# Nanobody variants against an Anaerococcus ATP-cone protein

The starting design was a nanobody (VHH) modelled against a largely helical surface of an ATP-cone domain-containing protein from Anaerococcus.

Target: MTEKILTLLKEFLKNNNIEDLDIGEIMKSLSVDAIMSMISGNDEYVVKKNGNLEKFNADKLSRSIKNAADMAGMQLNSSDIAIILKDVADKLFHGDKKRLTRTNEVRNIVIDTLANEGFSKIRDAYEAYAQSQN

Starting design: ELQLVESGGGLVQAGGSLTVSCAASGRTIDNFALGWSRQAPGKERELVAVIRSDGSTYYADTVKGRFTISRDNAKNTLYLQMNSLKPEDTAMYYCAAVDEPRFDKYYWGQGTQVTVSG

Numbering is sequential along each chain and follows no antibody scheme. All structures were predicted, and every effect on binding was a computational judgment of the modelled interface, not a measurement.

Binder residues A33, L47, V50 and V98 gathered around target Y129. Beside them, V50, R52 and Y58 covered target A128, with R52 hydrogen-bonding to its backbone. In CDR3, F103 lay against target R107 and A130, and D104 against target K60. Binder Y106 and W108 each rested on target M71 and hydrogen-bonded to target D70. From the framework, E44 and R45 formed salt bridges with target K121 and D70, respectively.

## Design 1

R52H/V98I was predicted to impair binding. In the start, R52 had held target A128 and Q131 while V98 lay on target Y129, but the variant could not be placed reliably. Histidine may be too short to keep arginine's hydrogen bond, although the paired replacements left the cause open.

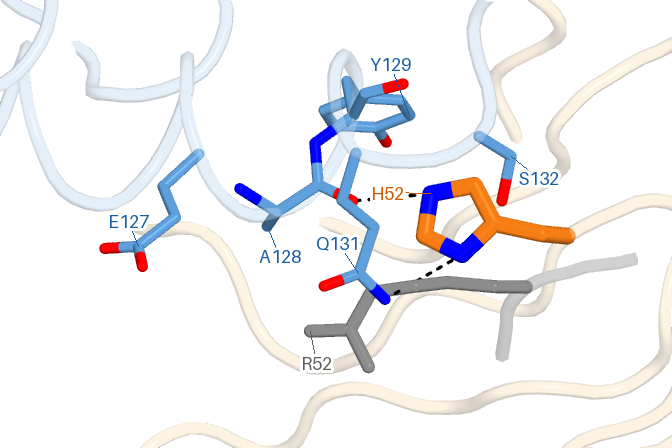
R52H is shown with the old side chain in gray, the new one in orange, and target residues including A128, Y129 and Q131 in blue. Dashes in these pictures mark polar contacts in a single prediction; some don't hold up in repeat predictions, and the text doesn't count them.

## Design 2

F103M left predicted affinity about the same and was not kept. Where phenylalanine had touched target R107 and A130, methionine lay among target S64, A68, Y126, Y129 and A130, with its backbone hydrogen-bonded to target N67. A flexible hydrophobic chain could apparently stand in for the ring.

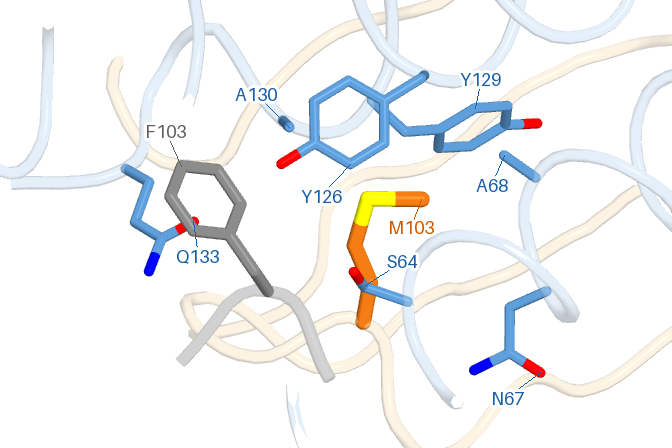
F103M is shown among target S64, N67, A68, Y126, Y129 and A130.

## Design 3

With G35F/Y106I, predicted affinity fell sharply. No dependable binding pose emerged. Binder G35 had only grazed target Y129 and may have had no room for a ring, while isoleucine lacks the hydroxyl that Y106 offered to target D70. Either replacement could have been responsible.

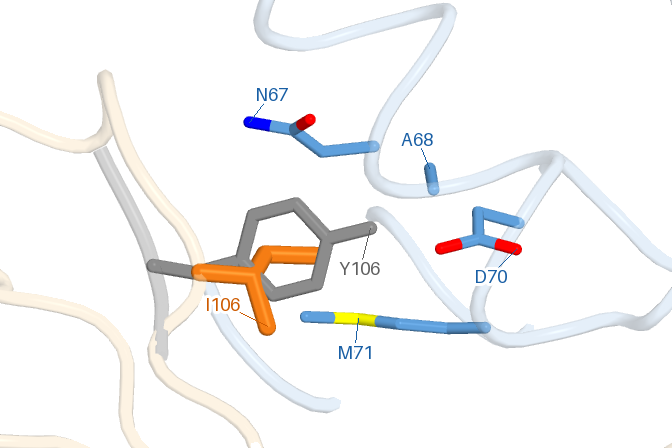
Y106I is shown near target N67, D70 and M71, with the variant laid onto the earlier pose.

## Design 4

V50L was strongly disfavored by the calculation. Valine had sat against target A128 and Y129, and with leucine the nanobody had no well-defined placement. Both side chains are hydrophobic, so the likely problem was shape: leucine is longer and branches farther out, which a snug contact may not accommodate.

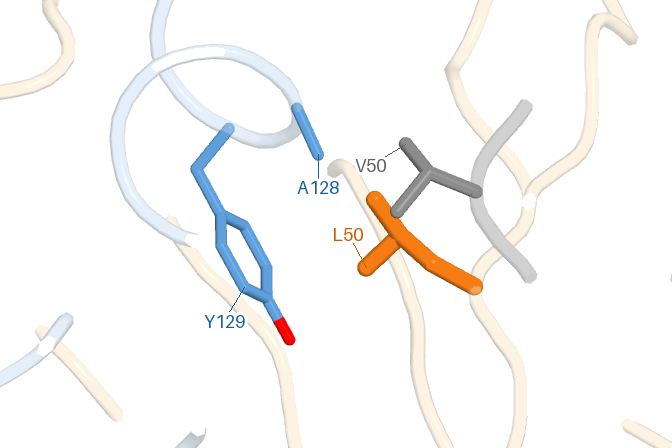
V50L is shown beside target A128 and Y129.

## Design 5

V50L/Y106V was expected to hurt binding severely. The pose was again uncertain, leaving unknown what became of the contacts from position 50 to target A128 and Y129, and from 106 to target N67, D70 and M71. V50L alone could account for the result, so little could be learned about valine at 106.

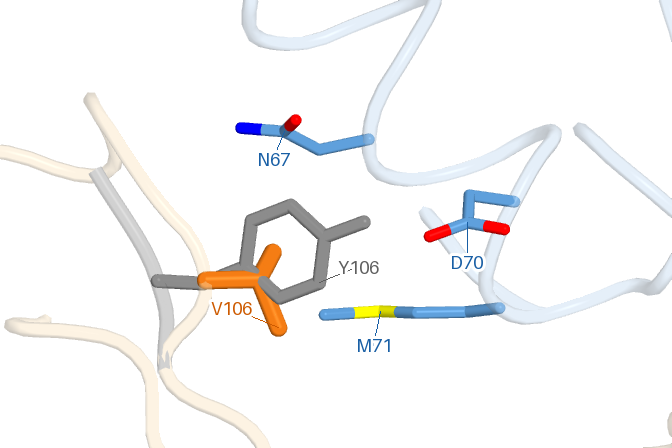
Y106V is shown near target N67, D70 and M71, with the variant superimposed on the earlier pose.

## Design 6

D54T made little difference to predicted binding, and the start remained the running best. This CDR2 position went from brushing target S132 to brushing target Q131. Elsewhere, binder R45 and W108 lost their polar links to target D70, and binder D104 left target K60, suggesting that these contacts were dispensable here.

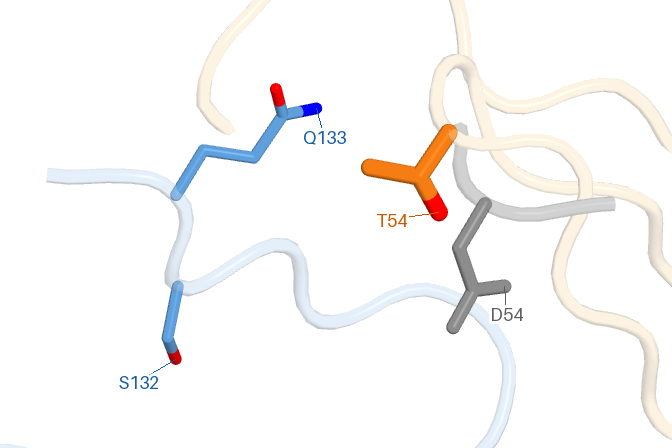
D54T is shown near target S132 and Q133.

## Design 7

A33R/L34M/P101D/K105S was predicted to destabilize the complex. R33 kept alanine's contact with target Y129 and added a hydrogen bond to its backbone, while M34 stayed as marginal as leucine. Binder positions 101 and 105 lost faint contacts with target Q133 and N67, respectively. These small shifts did not explain the decline.

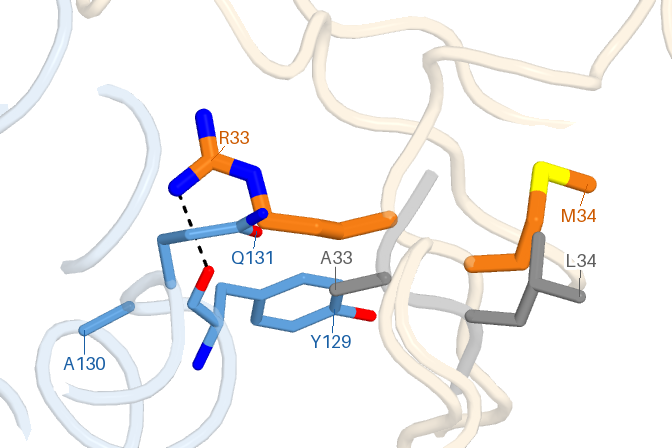
A33R/L34M is shown with target Y129, A130 and Q131.

## Design 8

Y106A raised predicted affinity and became the running best. Tyrosine had spanned target N67, D70 and M71, whereas alanine touched only N67. Binder R45 lost its salt bridge to target D70, and binder W108 traded its hydrogen bond to that residue for packing. Binder R102 came against target K60.

Removing the bulky ring may have let CDR3 settle more comfortably. Hydrogen bonds at a surface compete with water, so giving up those to target D70 perhaps cost little.

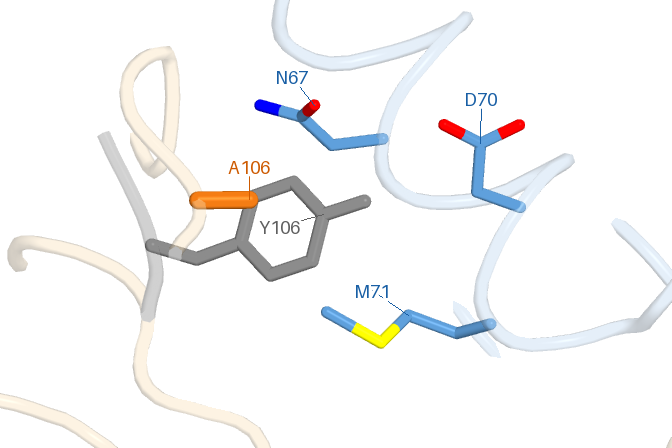
Y106A is shown beside target N67, D70 and M71.

## Design 9

Adding D54N/F103L/K105L/A106N lowered predicted affinity steeply. L103 kept target N67 and A130 but lost phenylalanine's contacts with target S64, Y126 and Y129. Binder N106 reached target M71 and hydrogen-bonded to target D70, while binder N54 and L105 made little or no contact. Binder R102 also lost a salt bridge with target E54. The larger residue at 106 may have shifted the loop, but no replacement was isolated.

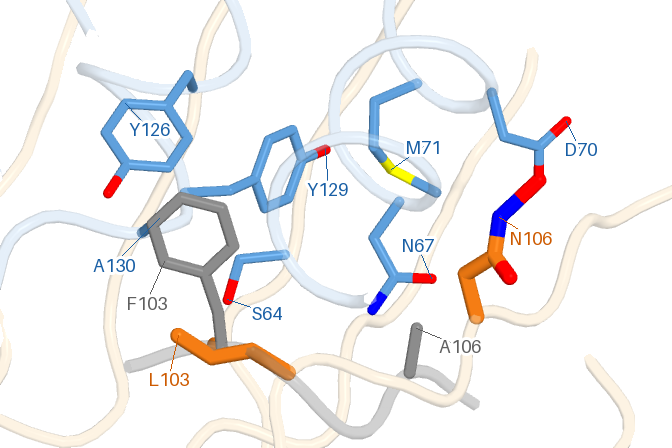
F103L/A106N is shown with target S64, N67, D70, M71, Y126, Y129 and A130.

## Design 10

V98I, on its own, was predicted to impair binding. Isoleucine stayed on target Y129 and also touched target M71. Binder R45 and W108 regained their polar links to target D70, but binder R102 lost its salt bridge to target E54 and its packing against target K60. Extra bulk at the base of CDR3 plausibly displaced residues farther along the loop.

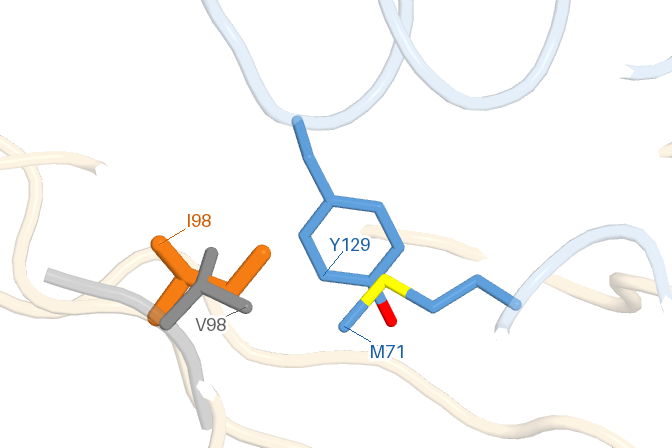
V98I is shown with target M71 and Y129.

## Design 11

A33R/D104G was predicted to destabilize the complex greatly. The variant had no trustworthy pose. In the running best, D104 had leaned on target K60 and formed a salt bridge with target R63. Glycine removed that charge and probably loosened the loop, while arginine at 33 may have crowded target Y129, which alanine had only skimmed. Their effects could not be separated.

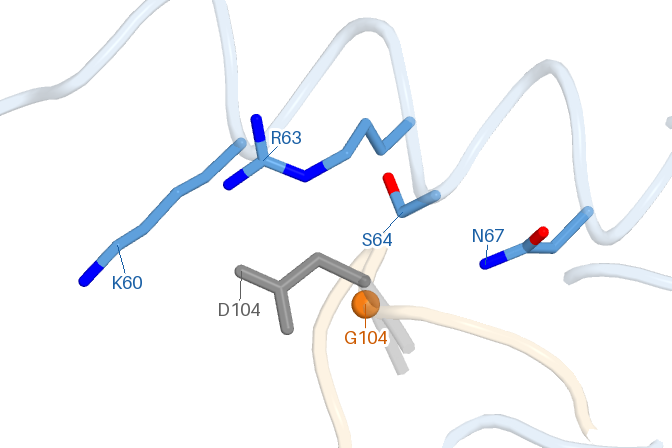
D104G is shown near target K60, R63, S64 and N67, with the variant laid onto the earlier pose.

## Design 12

D54Y/R102W was favored by the calculation and joined Y106A in the running best. Aspartate at 54 had scarcely reached the target, whereas tyrosine lay against target S132 and Q133. Binder R102 had paired with target E54 but sat close to the positive target residues K48 and K60. Tryptophan hydrogen-bonded to that glutamate and packed against it and target V46 and K60.

Binder L47 and R52 also gained hydrogen bonds to target M71 and Q131, respectively, though binder F103 left target S64 and Y126. Relief of charge repulsion, added CDR2 packing or both could explain the gain.

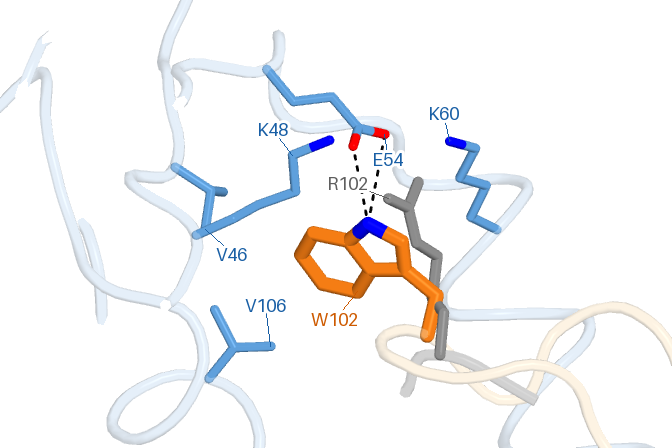
R102W is shown among target V46, K48, E54 and K60.

## Design 13

After A96M/W102Y/F103Y/A106E, predicted affinity dropped far below that of the running best. The nanobody adopted a different pose, with M96 against target Y129 and Y102 moved to target N57, K60 and L61. Binder position 103 lost its backbone hydrogen bond to target N67, and E106 left that residue to graze the target's C-terminus. With so much rearranged, no single replacement could be blamed.

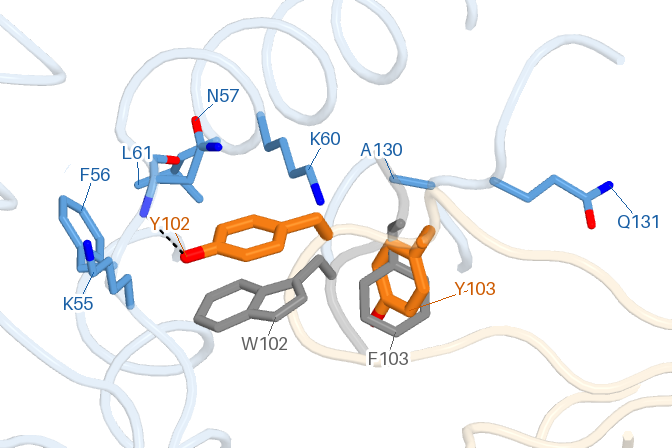
W102Y/F103Y is shown with target N57, K60, L61, A130 and Q131.

## Design 14

R52N/V98W was heavily disfavored by the calculation. The short asparagine lost arginine's hydrogen bonds to target A128 and Q131. W98 added target N67 to valine's contacts with target M71 and Y129, but binder A33 and L47 came away from that tyrosine. Lost CDR2 anchoring and wedging by the large indole were both plausible causes.

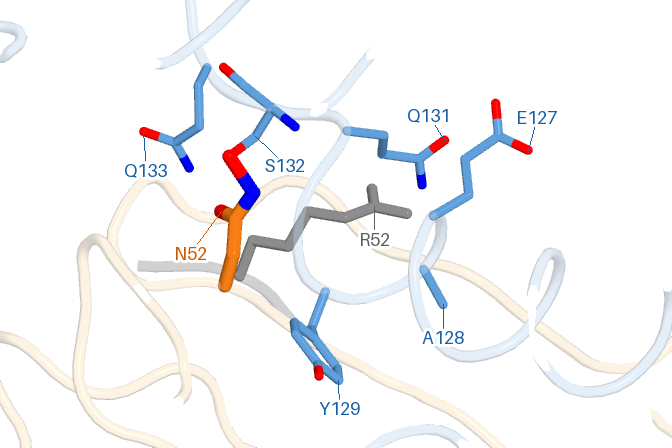
R52N is shown near target A128, Y129, Q131 and S132.

## Design 15

Y54L/P101D/W102D/F103L was predicted to improve binding and became the running best. D102 exchanged tryptophan's packing for salt bridges with target K48 and K60, despite lying near the negative target E54. The backbone of D101 hydrogen-bonded to target K48, which proline had hardly touched. L103 kept the backbone bond to target N67 and nestled against target R107, Y126 and A130, while L54 retained contact with target Q133.

The backbone of binder E100 also gained a hydrogen bond to target R107. A more acidic loop probably suited this basic patch, although the gain belonged to the replacements as a group.

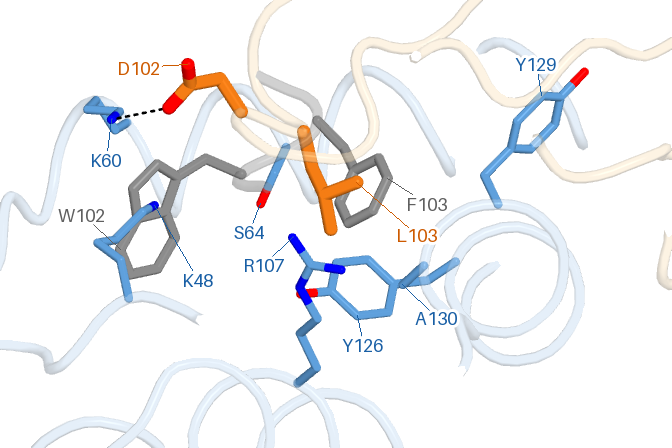
W102D/F103L is shown with target K48, K60, R107, Y126 and A130.

## Design 16

L34M/V98I/K105T/A106Y was expected to hurt binding. M34 and T105 remained peripheral, I98 added contact with target N67, and Y106 recovered target D70 and M71. Meanwhile, binder S37 and D101 lost their hydrogen bonds to target M71 and K48, respectively, and binder L103 left target R107. The result agreed with the single replacements, which had favored the smaller residue at both 98 and 106.

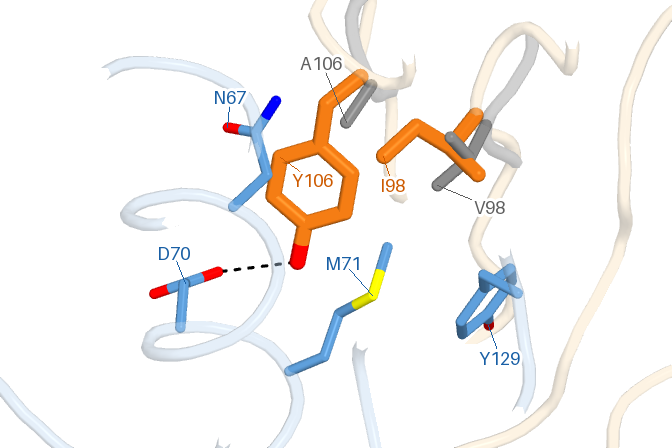
V98I/A106Y is shown beside target N67, D70, M71 and Y129.

## Design 17

A33G/L34I/L54N/L103Y brought a large fall in predicted affinity. Y103 abandoned leucine's site at target R107, Y126 and A130 for target F56, N57, K60 and L61, and binder D102 lost its salt bridge to target K48. G33 and N54 gave up packing on target Y129 and Q133, respectively, while I34 stayed marginal. Tyrosine's hydroxyl may fit poorly in the original site, though the other replacements clouded that inference.

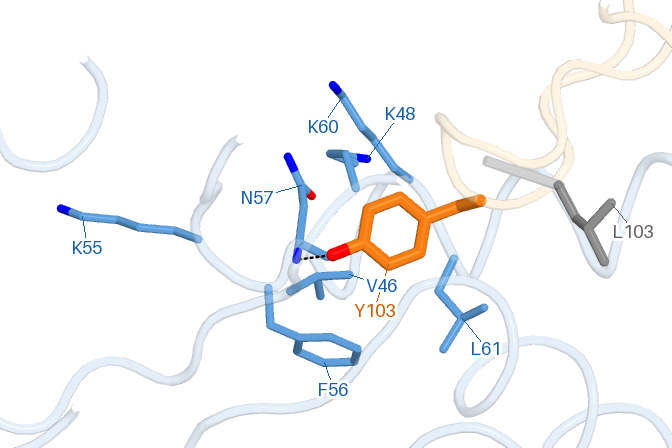
L103Y is shown near target F56, N57, K60 and L61, with the old binder laid onto the new pose.

## Design 18

D30S/F32Y/L54N/G55L was roughly neutral in the calculation and was not carried forward. Binder positions 30, 32 and 55 had no persistent target contact before or after. N54 only brushed target Q131 and Q133, suggesting that leucine's packing at this edge contributed little.

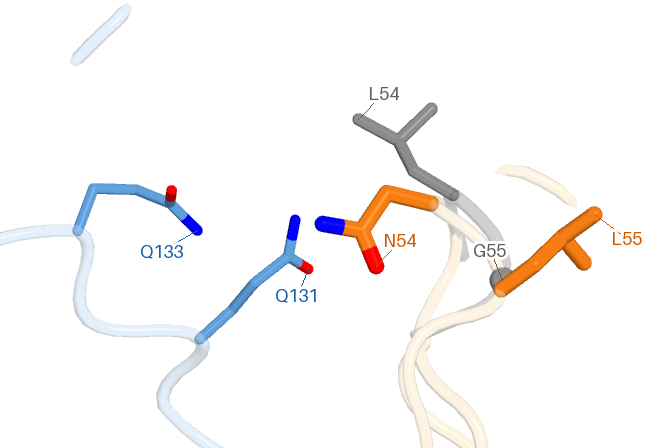
L54N/G55L is shown near target Q131 and Q133.

## The best design and what the target favors

Design 15 was the best overall and was predicted to bind far better than the start, from which it differed by D54L/P101D/R102D/F103L/Y106A.

Final design: ELQLVESGGGLVQAGGSLTVSCAASGRTIDNFALGWSRQAPGKERELVAVIRSLGSTYYADTVKGRFTISRDNAKNTLYLQMNSLKPEDTAMYYCAAVDEDDLDKAYWGQGTQVTVSG

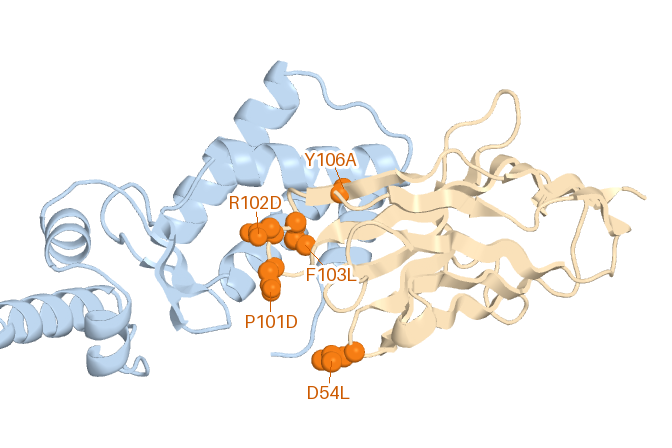
The final complex is shown with the target in pale blue, the binder in pale orange, and side chains that differ from the start as orange spheres.

The predictions favored a close-fitting hydrophobic surface around target A128 and Y129, supplied by binder A33, L47, V50, Y58 and V98, with the long R52 side chain reaching the target backbone. Over target N67, D70 and M71, they favored a small alanine at 106 alongside framework W108. Extra polar links to target D70 were no sign of better predicted binding.

Facing target K48, K60, R63 and R107, the preferred CDR3 was acidic. Its D102 and D104 made salt bridges, while E100 and D101 bonded through their backbones. Binder position 103 suited a hydrophobic residue such as leucine, phenylalanine or methionine, and positions 30, 32, 54 and 55 appeared tolerant of change.

The clearest thing to avoid was added bulk at the binder's close contacts: leucine at 50, isoleucine at 98 and tyrosine at 106 were each disfavored in direct comparisons. Arginine at 33, phenylalanine at 35, tyrosine at 103 and removal of R52 or D104 appeared only in disfavored combinations, so the predictions argued against them less firmly.